User: The site I want to bind on a bacterial YdhG-like domain-containing protein poses a mixed chemical problem. It is mostly helical, with tryptophans and other hydrophobic side chains lying among acids and arginines, so a partner has to cover greasy surface while accommodating both kinds of charge.

The target is: MSAPKFHSVEDYLATLEPVKASTVKSIIDFTLAEFPGLEAKIAWNVPTIHRKGQYVAGLAAYKRHLTFSPWSIWVMEDFKDRLQGFVVFKNCFQIPVDWELDKDLVRDLVRARLAELE

My starting nanobody is: QVQLVESGGGMVQPGGSLRLSCAASGFIFEYARMHWVRRAPGKGPEWVSTIRYSSSVIYYADSVKGRFTISRDNAKNTLYLQMNSLKPEDTALYYCAKATRPDLYGGDVRFYWGQGTQVTVSS

Here is the predicted structure of the unmutated complex.
């Protein structure tokens, strides 16, 4: 049986180990506070931050890491130097389950994605 | 609203130089990939140059490499194109451009541009 279908971010977080839930929640809470007009929902069965249905960021928890996606391969390309030290894929990068929130990095990634949507 | 206003065009003899400017507003300029595009008489749009968020990541069309330099001033929300060693075939309406990318892999890309600035190179 594959992973259960989630209907809310709160339900998703409730299935995670406490450290993973805390880290994901801290990223979401910071982002929503920093950018009025963004909301979080479930899309693709993971927490997804959006502006009126335009996707801005995605977060997922796995066994040994989390992922953050700025929802843009252009943003990933442009931030290559800022993402040195992370495991980087075309559309996302891995973060430790207990990541100490880098507010400047998250803010700048979200701002870069929003610039694409404007 | 995205607004792009080009300026600095004019008439110049072959071998001359011009510096084009593009004043930008209505978006987060610092993080936008910015482009110059030109349209010569009787031809369709031709991409000229691109500058990314990192000003060190720059691309040029082969026809302008070594002669044109794109740059940006993020504090002034301004894009530039320094054009040296101008040739008659550089005669065109030059546009500053910004793309919108609504999905992860760049599905429906749309462009915003201004009204353009005319560059005419003739003896």
């Amino acid at each position: 049986m594959s992973a259960p279908k989630f209907h809310s971010v709160e339900d998703y977080l409730a299935t995670l180990e406490p450290v993973k839930a805390s880290t994901v929640k801290s990223i979401i809470d910071f982002t929503l506070a920093e950018f009025p007009g963004l909301e979080a929902k479930i899309a693709w069965n993971v927490p997804t931050i959006h502006r009126k249905g335009q996707y801005v960021a995605g977060l997922a928890a796995y066994k040994r890491h989390l992922t953050f996606s700025p929802w843009s391969i252009w943003v990933m390309e442009d931030f290559k130097d800022r993402l040195q030290g992370f495991v980087v894929f075309k559309n996302c990068f891995q973060i430790p389950v207990d990541w100490e929130l880098d507010k400047d990095l998250v803010r700048d990634l979200v701002r870069a994605r929003l610039a694409e949507l404007e | 609203q995205v607004q792009l206003v080009e300026s600095g065009g004019g008439m110049v003899q072959p071998g001359g130089s011009l510096r084009l400017s593009c004043a930008a507003s209505g978006f987060i300029f610092e993080y936008a990939r910015m482009h110059w595009v030109r349209r010569a008489p009787g031809k369709g749009p031709e991409w000229v140059s691109t500058i990314r968020y990192s000003s060190s990541v720059i691309y040029y069309a082969d026809s302008v490499k070594g002669r044109f330099t794109i740059s940006r001033d993020n504090a002034k929300n301004t894009l530039y194109l320094q054009m040296n060693s101008l040739k008659p075939e550089d005669t065109a309406l030059y546009y500053c451009a910004k793309a919108t990318r609504p999905d992860l892999y760049g599905g429906d890309v749309r462009f915003y541009w201004g009204q353009g600035t005319q560059v005419t190179v003739s003896s």

How do they meet?

Reply: All structures and outcomes here come from computational predictions assessed at the interface, not from measurements. Numbering runs sequentially along each chain, without an antibody scheme.

The binder's CDR1 loop lies against target Asp108, Arg111 and Ala112, and joins CDR2 at target Glu77, Asp78 and Phe79. CDR3 covers the target's Trp71 to Trp74 stretch and its C-terminal end.

User: Binder Tyr31 in CDR1 rests against target Phe79, Asp108, Arg111 and Ala112, hydrogen-bonding to Asp108. Tyr105 in CDR3 touches target Ile73 and hydrogen-bonds to Asn91. Does Tyr31→Gln + Tyr105→Asp favour binding or disfavour it?

Reply: It strongly disfavours predicted binding, and no reliable pose emerges. Replacing two rings with polar groups probably sacrifices packing, though this round cannot apportion the blame.

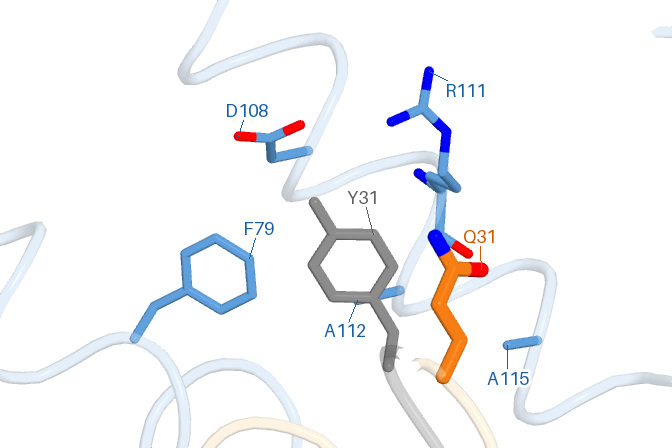
Tyr31→Gln, with the old side chain gray, the new one orange, and target residues including Phe79, Asp108 and Arg111 blue. Throughout, dashed lines are the polar contacts of just the one model drawn; the text follows the consensus of the predictions, so the two can differ.

User: Lys98 in CDR3 hydrogen-bonds to the backbone of target Ala115 and Glu118. Would you expect Lys98→Asp to loosen the binder's hold?

Reply: Yes, the modelled hold loosens greatly, leaving no trustworthy placement. Aspartate is shorter and cannot donate those bonds, and the target's acidic end probably repels it.

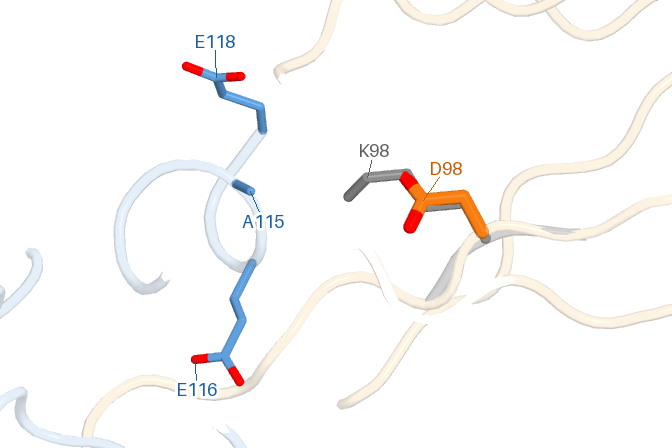
Lys98→Asp, laid onto the earlier design's pose, beside target Ala115, Glu116 and Glu118.

User: In CDR3, Leu104 contacts target Trp71, Ser72 and Asn91 and shares a backbone hydrogen bond with Ile73, while binder Phe111 has no steady contact. Summarise the binding consequence of Leu104→Met + Phe111→Tyr.

Reply: Enhanced binding is predicted, so both substitutions enter the running best. Met104 keeps those contacts except Ser72, and Tyr111 still has no steady partner. Flexible methionine may fit better against Trp71, but neither change is tested alone.

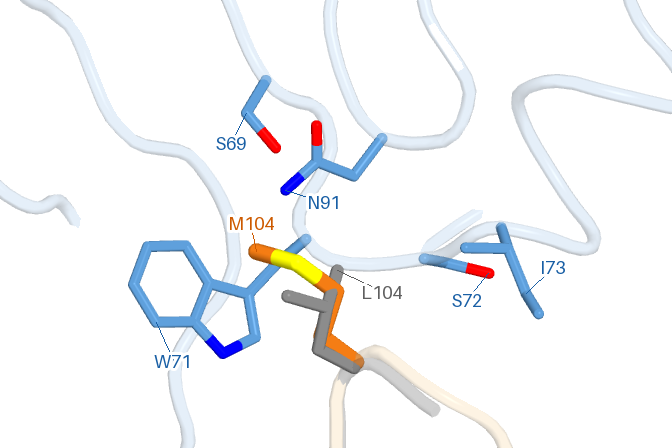
Leu104→Met among target Trp71, Ser72, Ile73 and Asn91.

User: Arg101 in CDR3 lies against target Trp74 and Glu116, and its backbone hydrogen-bonds to Arg113 and Glu116. Would Arg101→Leu be a step backward?

Reply: No, the prediction is more like standing still, and arginine stays. Leucine preserves those contacts and adds target Ser72. Elsewhere some packing is gained, while binder Arg33 and Thr100 lose hydrogen bonds to the target backbone. The charge at 101 seems dispensable.

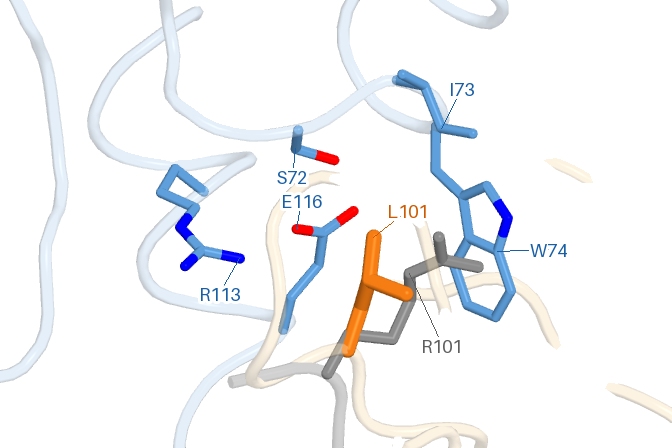
Arg101→Leu with target Ser72, Trp74, Arg113 and Glu116.

User: Take that same Arg101 together with binder Met104, which meets target Trp71, Ile73 and Asn91. Does Arg101→Phe + Met104→Asn favour binding or disfavour it?

Reply: It heavily disfavours it in the model, with no dependable pose. Since 101 tolerates a hydrophobic replacement, I suspect the short, polar asparagine beside Trp71, but the pair does not isolate it.

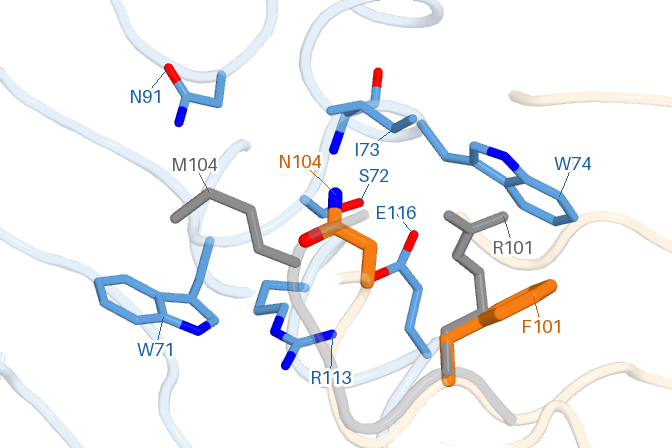
Arg101→Phe + Met104→Asn with target Trp71, Trp74, Asn91 and Glu116.

User: Ala32 in CDR1 only grazes target Ala115. Would you expect Ala32→Leu to loosen the hold?

Reply: Yes, it is predicted to loosen sharply, and the binder's placement becomes uncertain. Alanine has little contact to lose, so the likelier problem is a lack of room for leucine.

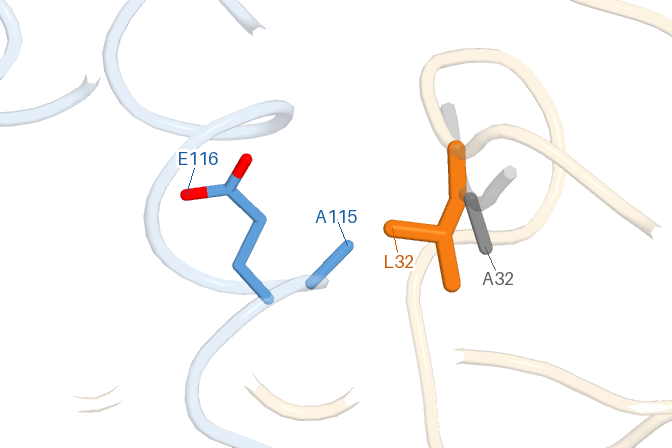
Ala32→Leu near target Ala115 and Glu116.

User: In CDR1, Ile28 leans on target Arg111. Binder Arg33 lies against target Trp74, hydrogen-bonds to its backbone, and forms salt bridges with Glu77 and Asp78. What is the binding consequence of Ile28→Thr + Arg33→Met?

Reply: Greatly reduced predicted binding, without a credible complex. Methionine cannot form salt bridges and threonine offers less hydrophobic surface, so either or both could be responsible.

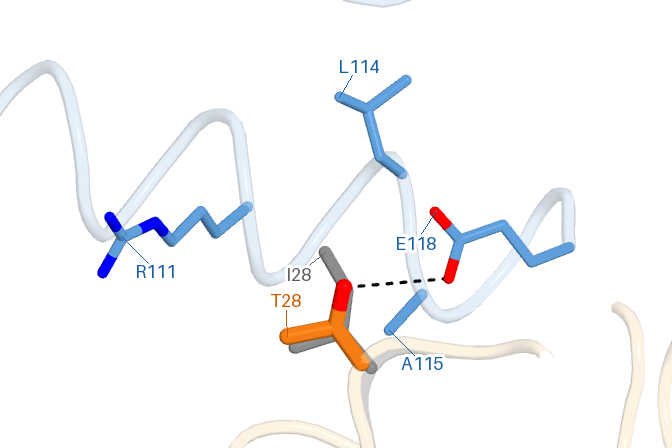
Ile28→Thr with target Arg111, Leu114, Ala115 and Glu118.

User: Back at binder Ala32, with its faint touch on target Ala115, would Ala32→Tyr be a step backward?

Reply: Yes, computed binding worsens severely, and no pose is convincing. An aliphatic and an aromatic replacement fare alike, suggesting that bulk here crowds the target helix or distorts the binder's loop.

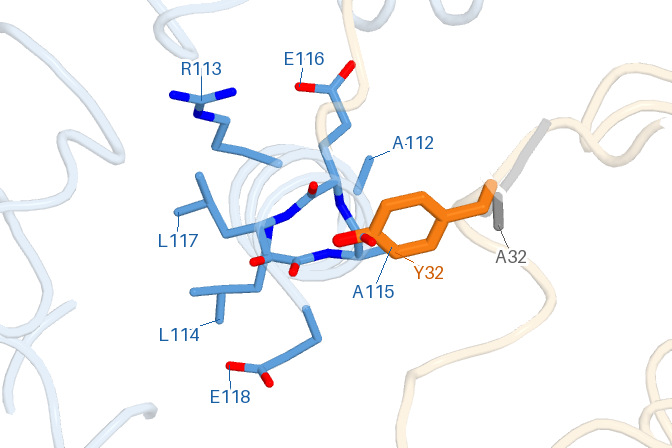
Ala32→Tyr, laid onto the earlier design's pose, beside target Ala112 through Glu118.

User: Binder Lys98 bonds to the target backbone at Ala115 and Glu118, and binder Tyr105 meets Ile73 and Asn91. Does Lys98→His + Tyr105→Ser favour binding or disfavour it?

Reply: It disfavours predicted binding by a wide margin, leaving the pose unresolved. Histidine probably lacks lysine's reach and steady charge, although losing the tyrosine ring may contribute.

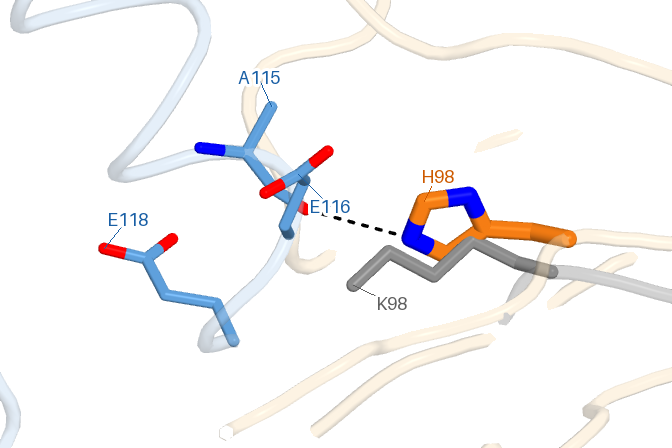
Lys98→His with target Ala115, Glu116 and Glu118.

User: Binder Tyr31 sits among target Phe79, Asp108, Arg111 and Ala112. Would you expect Tyr31→Ile alone to loosen the hold?

Reply: Yes, the computed hold is far looser, with no reliable arrangement to inspect. Hydrophobicity alone seems insufficient, and a short branched chain probably cannot fill the space as a flat ring does.

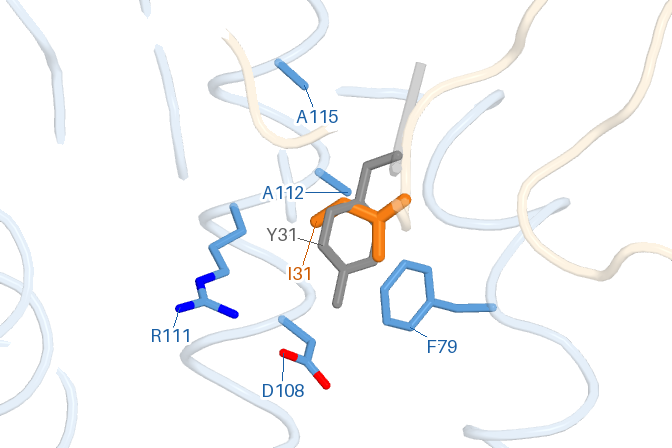
Tyr31→Ile among target Phe79, Asp108, Arg111 and Ala112.

User: Tyr53 in CDR2 rests on target Asp78 and Phe79. Summarise what Tyr53→Arg does to binding.

Reply: Reduced binding is predicted. Arginine keeps the Phe79 contact but loses the packing against Asp78 and comes close to target Arg82. Repulsion between the two positive charges is the likely cost, despite the acids nearby.

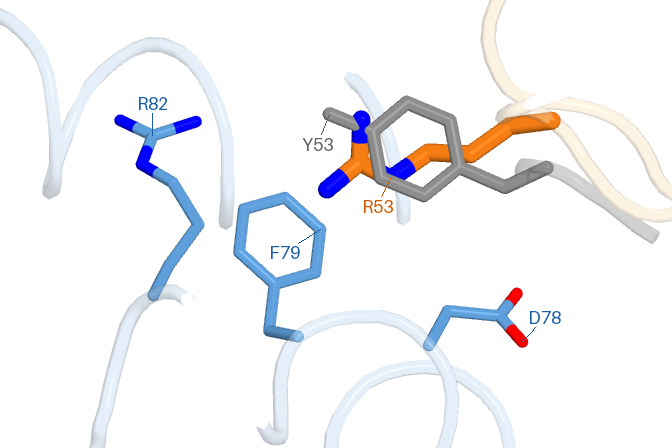
Tyr53→Arg with target Asp78, Phe79 and Arg82.

User: Asp103 in CDR3 just brushes target Trp71 and Arg113. Would Asp103→Glu be a step backward?

Reply: No, modelled binding stands still, and aspartate stays. Glutamate only skims Arg113. Binder Arg101 gains a salt bridge to target Glu116, and the backbone of binder Ile28 bonds to Glu118, but these additions bring no evident benefit.

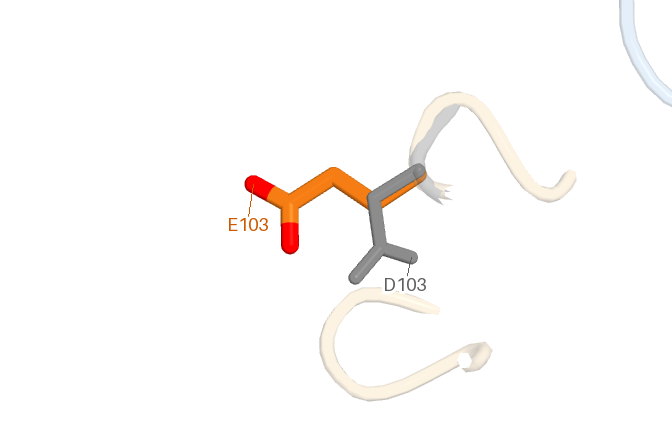
Asp103→Glu, with no target residue close enough to draw.

User: Gly26 in CDR1 scarcely reaches target Glu118. Does Gly26→Asp favour binding or disfavour it?

Reply: Neither, it seems from the prediction, so glycine remains. Aspartate is similarly remote from Glu118, while binder Ile28 picks up target Ala115. The position is probably too peripheral for the added charge to matter.

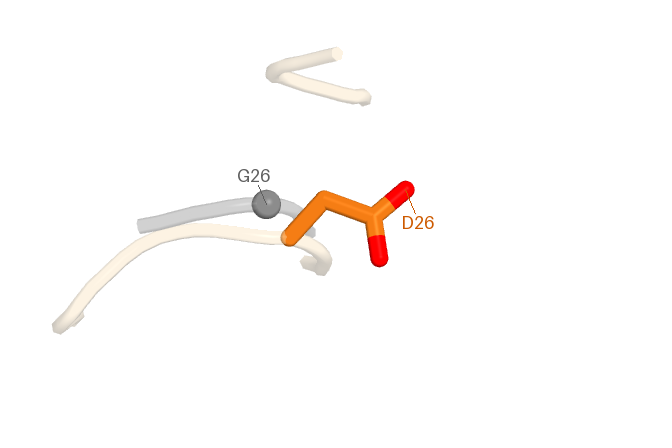
Gly26→Asp, with no target residue near enough to show.

User: Binder Arg101 has packing against target Trp74 and Glu116, plus its backbone bonds. Would you expect Arg101→Gly to loosen the hold?

Reply: Yes, the predicted hold loosens. Glycine hardly meets Trp74, Arg113 or Glu116, and binder Arg33, Thr100 and Pro102 lose hydrogen bonds, despite some new packing elsewhere. A substantial side chain here probably both covers Trp74 and steadies the loop for backbone bonding.

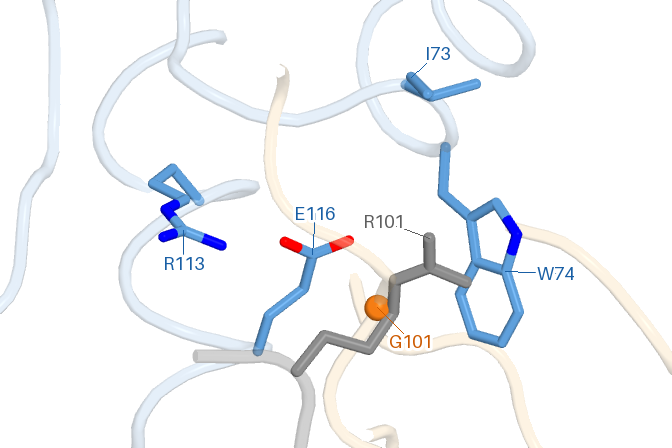
Arg101→Gly with target Ile73, Trp74, Arg113 and Glu116.

User: Returning to binder Tyr53, against target Asp78 and Phe79, what is the binding consequence of Tyr53→Ile?

Reply: Essentially unaltered binding in the model, so tyrosine is retained. Isoleucine touches both residues, and binder Arg101 gains a salt bridge to target Glu116. Uncharged packing seems sufficient here, even without a ring.

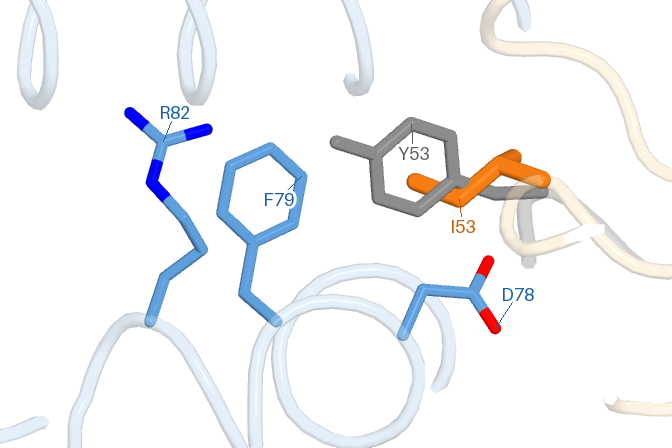
Tyr53→Ile with target Asp78, Phe79 and Arg82.

User: Binder Arg101 covers target Trp74 and Glu116, while binder Asp103 grazes Trp71 and Arg113. Would Arg101→Tyr + Asp103→Glu be a step backward?

Reply: No, predicted binding stays about level, and the running best is unchanged. Tyrosine reproduces arginine's packing and backbone bonds, and glutamate only brushes Arg113, though binder Arg33, Ala99 and Thr100 each lose an interaction. Again, bulk at 101 appears to matter more than charge.

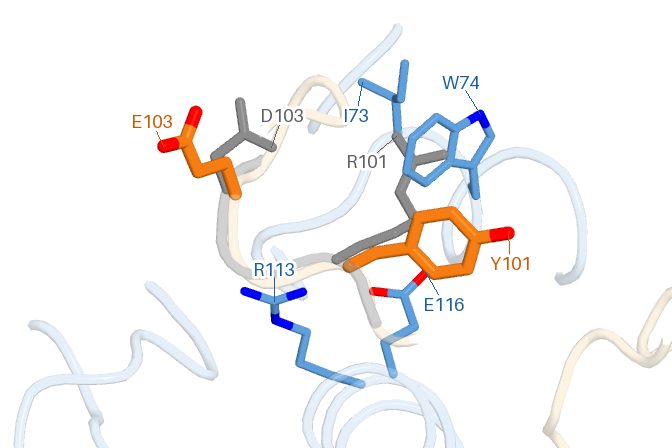
Arg101→Tyr + Asp103→Glu with target Ile73, Trp74, Arg113 and Glu116.

User: Besides their packing, binder Tyr31 and Tyr105 hydrogen-bond to target Asp108 and Asn91 respectively. Does Tyr31→Phe + Tyr105→Val favour binding or disfavour it?

Reply: Neither, as computed, and the pair is not carried forward. Both hydrogen bonds disappear. Phe31 keeps all of tyrosine's packing, while Val105 only skims target Ile73. This suggests that 31 needs its ring more than its hydroxyl and that 105 is fairly tolerant, unless the two effects offset each other.

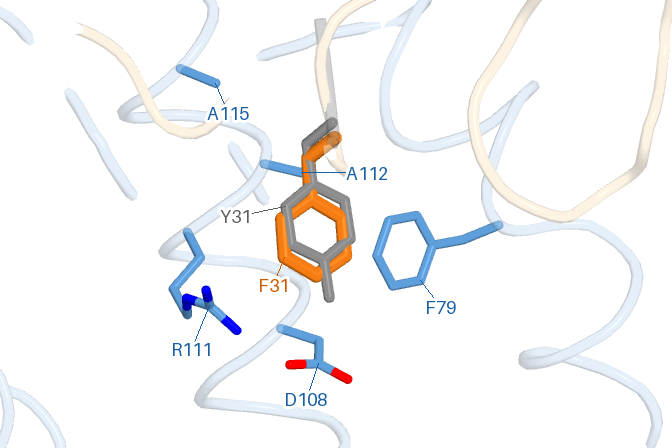
Tyr31→Phe among target Phe79, Asp108, Arg111 and Ala112.

User: Binder Ile28 leans on target Arg111. Would you expect Ile28→Leu to loosen the hold?

Reply: No, it tightens the predicted hold greatly and joins the running best. Leucine still rests on Arg111. Binder Arg33 gains packing against target Asp78, and binder Tyr31 loses Phe79. Moving the side chain's branch point may let CDR1 settle better, but the contacts do not explain so large a gain.

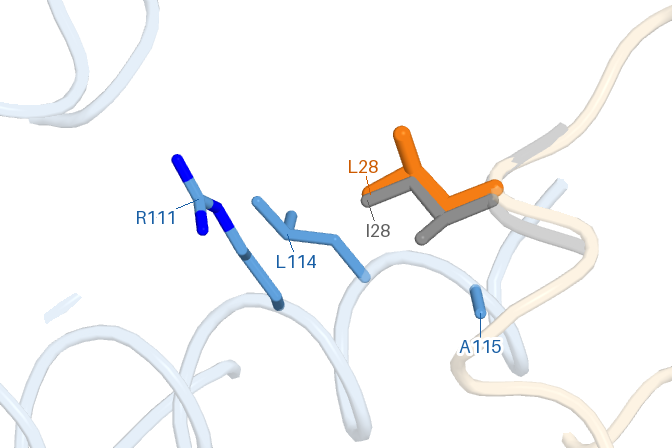
Ile28→Leu with target Arg111, Leu114 and Ala115.

User: Which design comes out best overall?

Reply: The one carrying Ile28→Leu + Leu104→Met + Phe111→Tyr. It is predicted to bind far better than the start, and its interface is modelled with confidence.

Its sequence is: QVQLVESGGGMVQPGGSLRLSCAASGFLFEYARMHWVRRAPGKGPEWVSTIRYSSSVIYYADSVKGRFTISRDNAKNTLYLQMNSLKPEDTALYYCAKATRPDMYGGDVRYYWGQGTQVTVSS

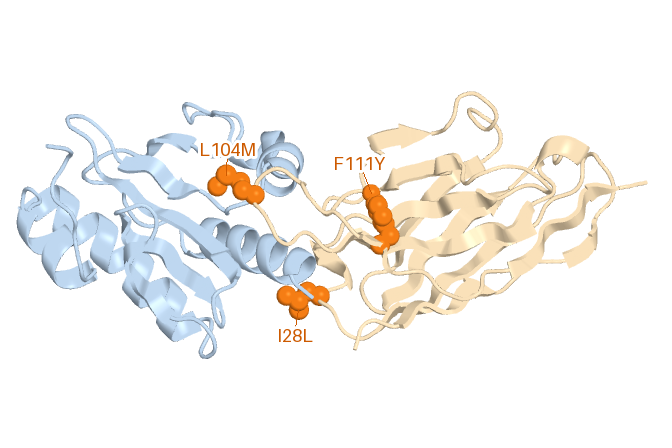
The whole final complex, with the target pale blue, the binder pale orange, and side chains that differ from the start as orange spheres.

User: What does this target want from a binder?

Reply: In CDR1, the predictions favour leucine at 28 against target Arg111, an aromatic ring at 31 beside Asp108 and Ala112, and a small residue at 32. Binder Arg33 pairs with target Glu77 and Asp78 and looks worth keeping, though it is never changed alone. In CDR2, position 53 suits tyrosine or isoleucine against target Phe79.

In CDR3, they favour lysine at 98 to bond with the target's C-terminal backbone, and a sizeable residue at 101, such as arginine, leucine or tyrosine, whose backbone can meet Glu116. Methionine suits 104 against target Trp71, though its gain is seen only alongside binder Tyr111. Binder positions 26, 103 and perhaps 105 look more forgiving.

The predictions argue against bulk at 32, losing the ring at 31, an acid at 98, glycine at 101, and a positive charge at 53 next to target Arg82.